# Side-chain changes in a minibinder against a bacterial BolA protein

The binder covered a surface of a bacterial BolA family transcriptional regulator made up of a helical face and a neighbouring β-strand. The starting design, a 79-residue minibinder, met this surface with a loop, two strands and a helix.

Target sequence: MNNYLNEIKKKISNKFDTEEVTIIDNSHKHQNHKTFKNNSYHLELRIKSDYLNGLPRIDAQKEIYKLLQEDLKSKIHALKITII

Starting binder sequence: SPEEVELFGFLVLMVEDELGKVYSKAAGPIEEATEEDVEEAYEDLLEENRQNPGGTERVARRLRRVYERAMRRIRRRQQ

All structures and outcomes were computed by prediction, and none was measured in an assay. Each design was made from, and compared with, the best one so far, called the working design.

## Phe8→Lys

There was reason to expect that Phe8→Lys would weaken binding. In the binder's loop, Phe8 had rested against target Lys62, Tyr65 and Lys66, whereas lysine only grazed Tyr65, Lys66 and Gln69. Binder Ser24 also lost its hydrogen bond to Tyr65. A positive charge probably suited this lysine-flanked patch less well than an aromatic ring.

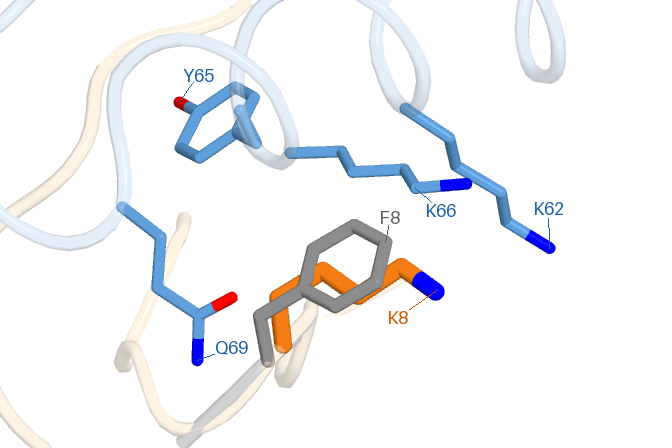
Phe8→Lys near target Lys62, Tyr65, Lys66 and Gln69, with the old side chain gray, the new one orange and target residues blue. Throughout, dashed lines are the polar contacts of just the one model drawn; a bond that most other predictions lack is treated as absent in the text.

## Asp37→Ser

Asp37→Ser was predicted to be roughly neutral for affinity and was not kept. Asp37, in the binder's helix, had only brushed target His77, and serine made no lasting contact. Binder Lys25 lost its packing against target Lys80, at little apparent cost.

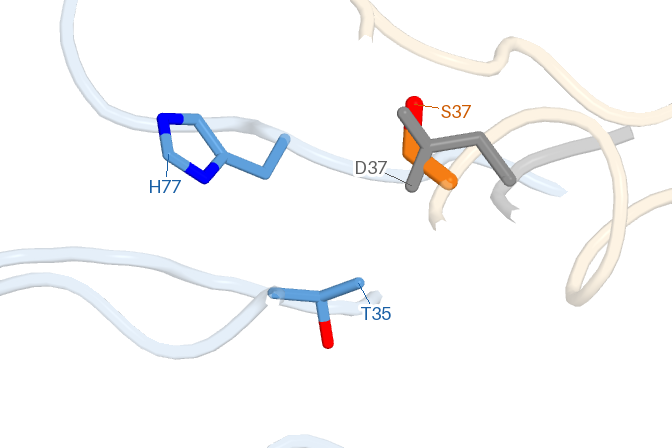
Asp37→Ser with target Thr35 and His77.

## Val22→Thr

Predicted binding after Val22→Thr was weaker. On the binder's second strand, valine had packed against target Arg57 and Gln61; threonine kept only Gln61, and binder Lys25 came away from target Lys80. The two side chains are similar in shape, so replacing a methyl with a hydroxyl probably removed useful nonpolar surface.

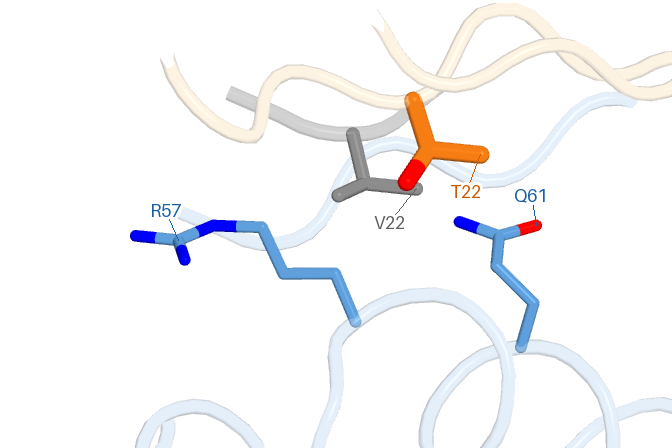
Val22→Thr with target Arg57 and Gln61.

## Lys25→Glu

Carrying Lys25→Glu, the binder was expected to attach more firmly. Lys25, on the second strand, had lain against target Lys80, and glutamate packed against both Leu79 and Lys80. No salt bridge appeared at this position, so relief from having two positive charges side by side may have contributed. This became the working design.

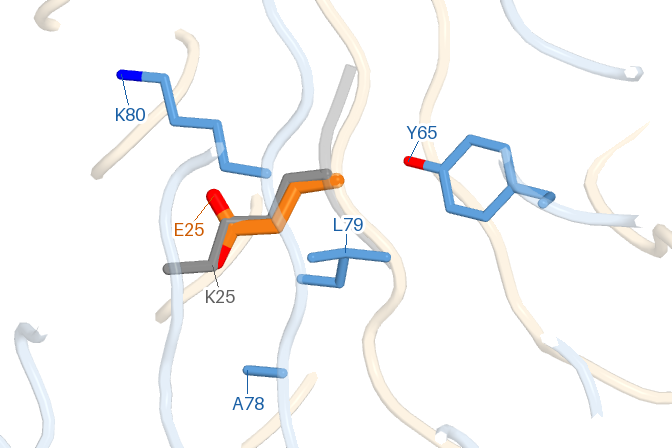
Lys25→Glu with target Tyr65, Ala78, Leu79 and Lys80.

## Ala26→Asp

Ala26→Asp was expected to weaken binding greatly, and the binder could not be placed with confidence. Ala26 had packed against target Tyr65 while its backbone hydrogen-bonded to Leu79 of the target strand. A carboxylate would probably be costly to bury in so close a junction.

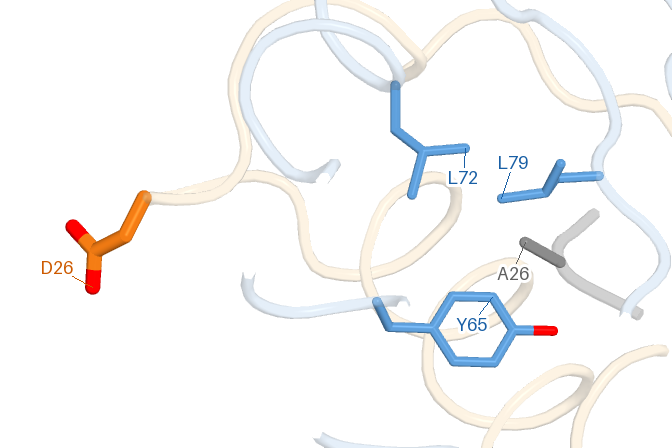
Ala26→Asp laid onto the earlier design's pose, with target Tyr65, Leu72 and Leu79.

## Glu48→Met

Glu48→Met was predicted to reduce affinity. From the binder's helix, Glu48 had formed a salt bridge with target Lys80, although it also lay near the like-charged target Glu44. Methionine made only glancing contact with Lys80 and Thr82. The salt bridge was apparently worth more than any repulsion cost.

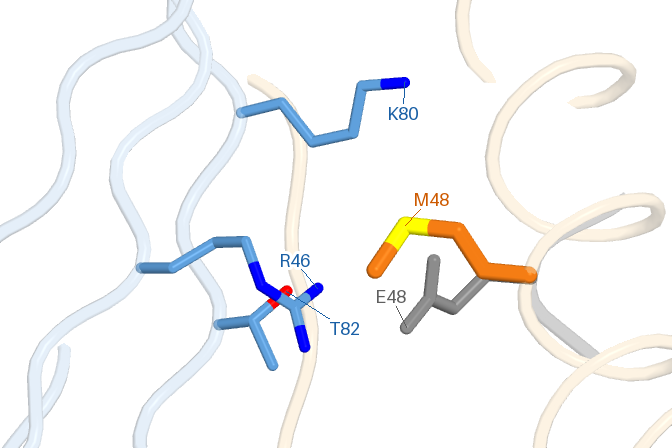
Glu48→Met with target Arg46, Lys80 and Thr82.

## Ser24→Leu

Modelled binding after Ser24→Leu was weaker. Ser24, on the second strand, had hydrogen-bonded to target Gln61 and Tyr65, and through its backbone to Ile81. Leucine replaced these bonds with packing against Gln61 and Tyr65. Binder Ala26 gained a backbone hydrogen bond to Tyr65, but binder Val12 lost contact with Tyr65, as did binder Met14 with Gln61. The larger side chain seemed to unsettle its neighbours.

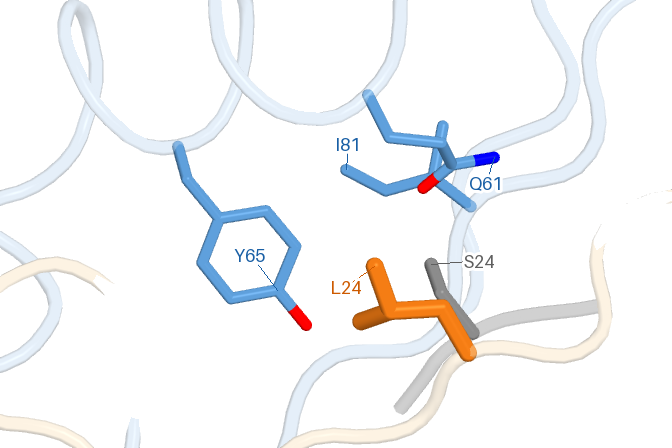
Ser24→Leu with target Gln61, Tyr65 and Ile81.

## Leu7→Glu

With Leu7→Glu, the binder was predicted to attach about as firmly as before. The loop residue gave up packing against target Lys62 and Tyr65 and formed a salt bridge with Lys62, perhaps an even exchange. The working design retained leucine.

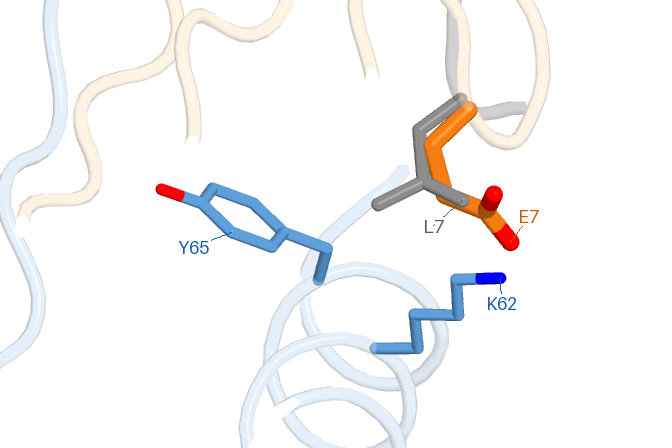
Leu7→Glu with target Lys62 and Tyr65.

## Ser24→His + Asp37→Ser

There was reason to expect much weaker binding from Ser24→His + Asp37→Ser, and no reliable arrangement of the complex emerged. In the working design, Ser24 held its hydrogen bonds to target Gln61, Tyr65 and Ile81, while binder Asp37 paired with target Lys37 and hydrogen-bonded to His77. Crowding by histidine was plausible. However, Asp37→Ser had been neutral in a design where the aspartate did less, so neither change could be singled out.

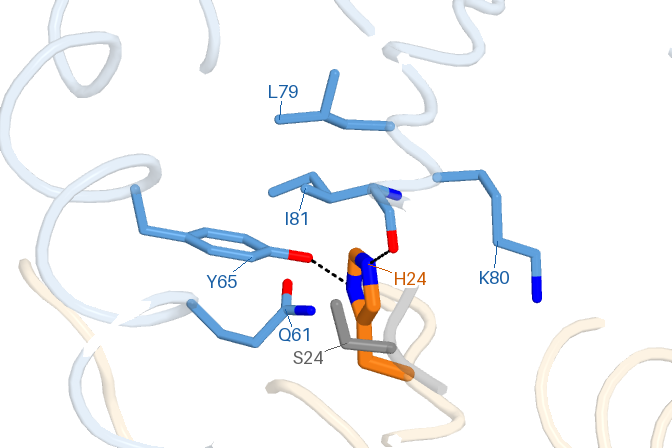
Ser24→His with target Gln61, Tyr65, Leu79, Lys80 and Ile81.

## Ala26→Trp

Ala26→Trp was computed to lower affinity. Tryptophan kept contact with target Tyr65 and reached Leu72 and His77, but the backbone hydrogen bond to Leu79 disappeared, as did the bond from binder Asp37 to His77. The extra packing apparently did not repay the disturbed strand pairing.

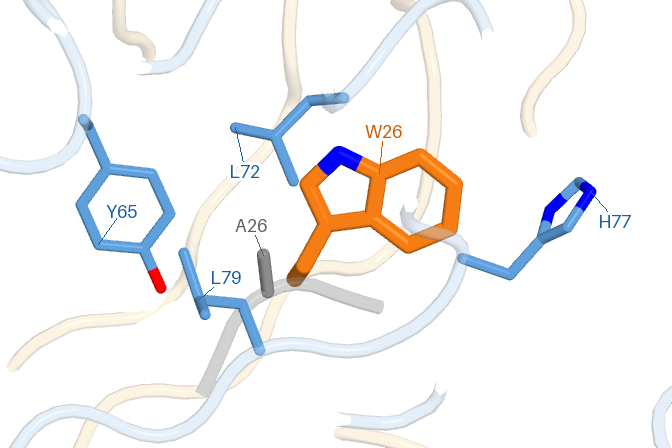
Ala26→Trp with target Tyr65, Leu72, His77 and Leu79.

## Val22→Trp

Predicted binding after Val22→Trp was far weaker, and the binder's position became uncertain. In the working design, valine fitted against target Arg57, Ile58 and Gln61. Taken with the threonine result, this suggested a site that needed a side chain both nonpolar and compact.

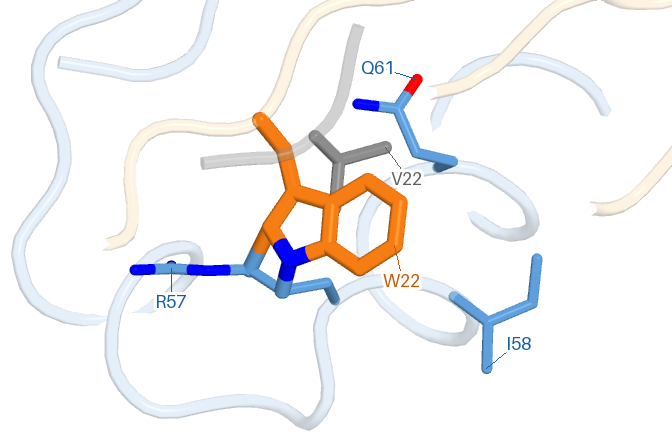
Val22→Trp with target Arg57, Ile58 and Gln61.

## Ser24→Glu

Carrying Ser24→Glu, the binder was expected to attach far less firmly, and no trustworthy pose was found. Glutamate can accept hydrogen bonds, but it was probably too long and too charged for serine's place among target Gln61, Tyr65 and Ile81. Every replacement tried here was larger than serine, consistent with limited room.

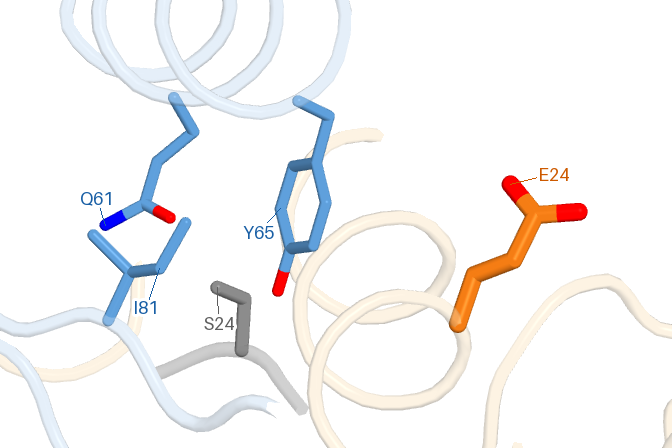
Ser24→Glu laid onto the earlier design's pose, with target Gln61, Tyr65 and Ile81.

## Met14→Tyr

Met14→Tyr was expected to weaken binding. From the binder's first strand, methionine had touched target Ile58 and Gln61, while tyrosine reached only Ile58. A flexible chain may have followed the helical surface better than a rigid ring.

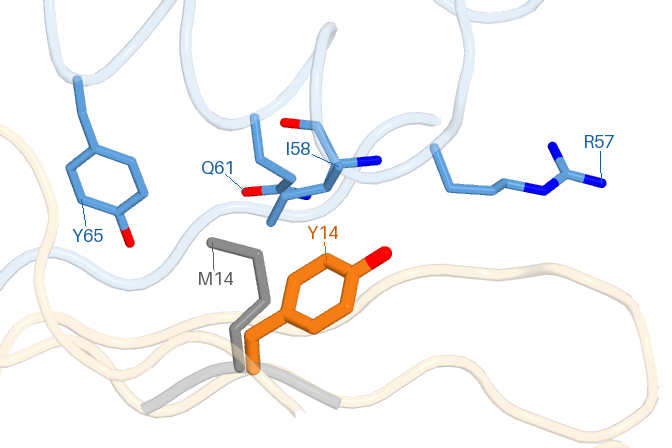
Met14→Tyr with target Arg57, Ile58, Gln61 and Tyr65.

## Glu25→Pro

The prediction for Glu25→Pro was a large loss of affinity, with no dependable placement of the binder. Glu25 had packed against target Leu79 and Lys80, and it lay between the two binder residues whose backbones bonded to the target strand. Proline lacks an amide hydrogen and restricts the backbone, so it probably distorted this pairing.

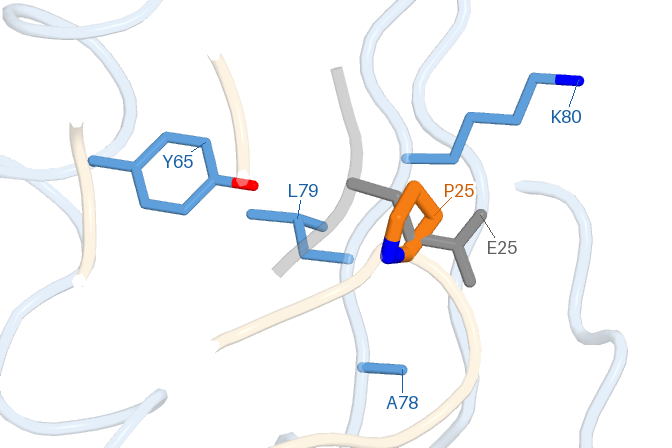
Glu25→Pro with target Tyr65, Ala78, Leu79 and Lys80.

## Glu25→Ile

Modelled binding after Glu25→Ile was much stronger. Isoleucine packed against target Lys80 but no longer against Leu79. Elsewhere, binder Asp44 gained packing and a salt bridge with Lys80, binder Glu16 met target Ile58, and binder Leu7 left target Tyr65. Isoleucine favors strand geometry and may have supported the nonpolar stem of Lys80 while leaving its charge to the helix. A negative charge at position 25 was evidently unnecessary, and this became the working design.

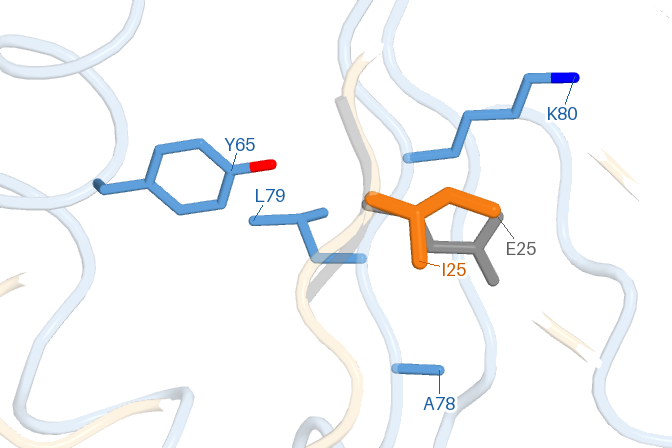
Glu25→Ile with target Tyr65, Ala78, Leu79 and Lys80.

## Glu4→Tyr + Phe10→Leu

With Glu4→Tyr + Phe10→Leu, the binder was predicted to attach more firmly. In the loop, position 4 exchanged a salt bridge with target Lys62 for packing against Ile58 and Lys62. On the first strand, leucine kept phenylalanine's contacts with target Gln69 and Leu72 but lost Lys73. Binder Pro2 also reached Ile58, binder Ala26 reached Leu72, and the backbone of binder Ile25 hydrogen-bonded to target Tyr65. The binder may have settled more closely on the helical face, although neither change was tested alone. Both were kept.

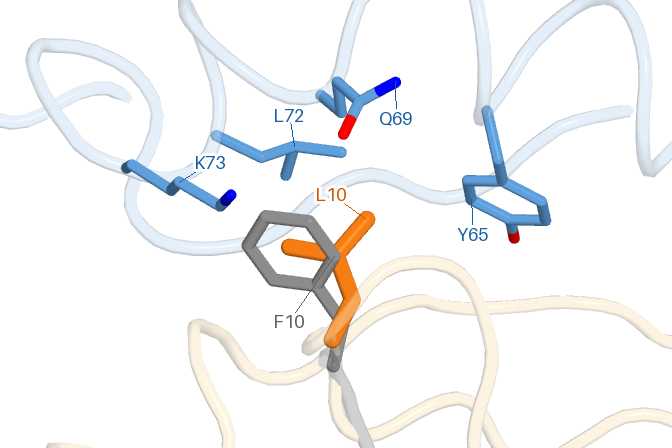
Phe10→Leu with target Tyr65, Gln69, Leu72 and Lys73.

## The final design

The best design overall carried Glu4→Tyr + Phe10→Leu + Lys25→Ile relative to the start. It was predicted to bind far more strongly than the starting binder, through a confidently modelled interface.

Final binder sequence: SPEYVELFGLLVLMVEDELGKVYSIAAGPIEEATEEDVEEAYEDLLEENRQNPGGTERVARRLRRVYERAMRRIRRRQQ

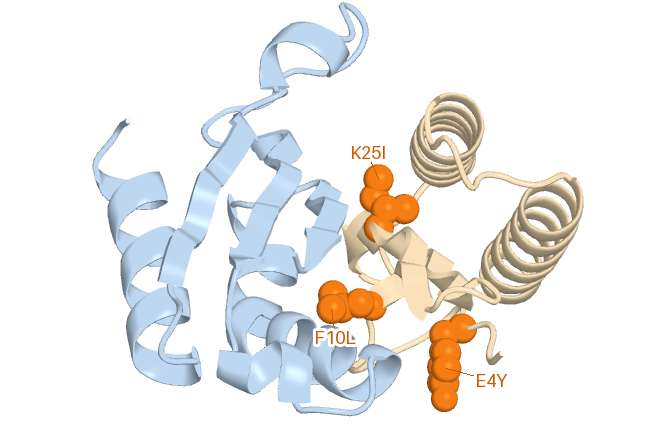
The final complex, with the target pale blue, the binder pale orange and side chains that differ from the start shown as orange spheres.

## What the target wants from a binder

The predictions favored a binder strand paired with target Leu79 and Ile81, with closely fitting side chains facing the target helix. In binder numbering, that meant a compact nonpolar valine at 22, a small hydrogen-bonding serine at 24 and alanine at 26, together lying along target Arg57, Ile58, Gln61, Tyr65 and Leu72. At target Lys80, they favored isoleucine at binder position 25, with salt bridges from binder Asp44 and Glu48.

Across the rest of the helical face, the predictions preferred the binder's aromatic Phe8 and flexible Met14, and supported Tyr4 and Leu10 as a pair. Position 7 tolerated either leucine or glutamate. They argued against bulk at binder positions 22, 24 and 26, acidic residues at 24 and 26, threonine at 22, proline at 25, lysine at 8 or 25, and removal of the negative charge at 48.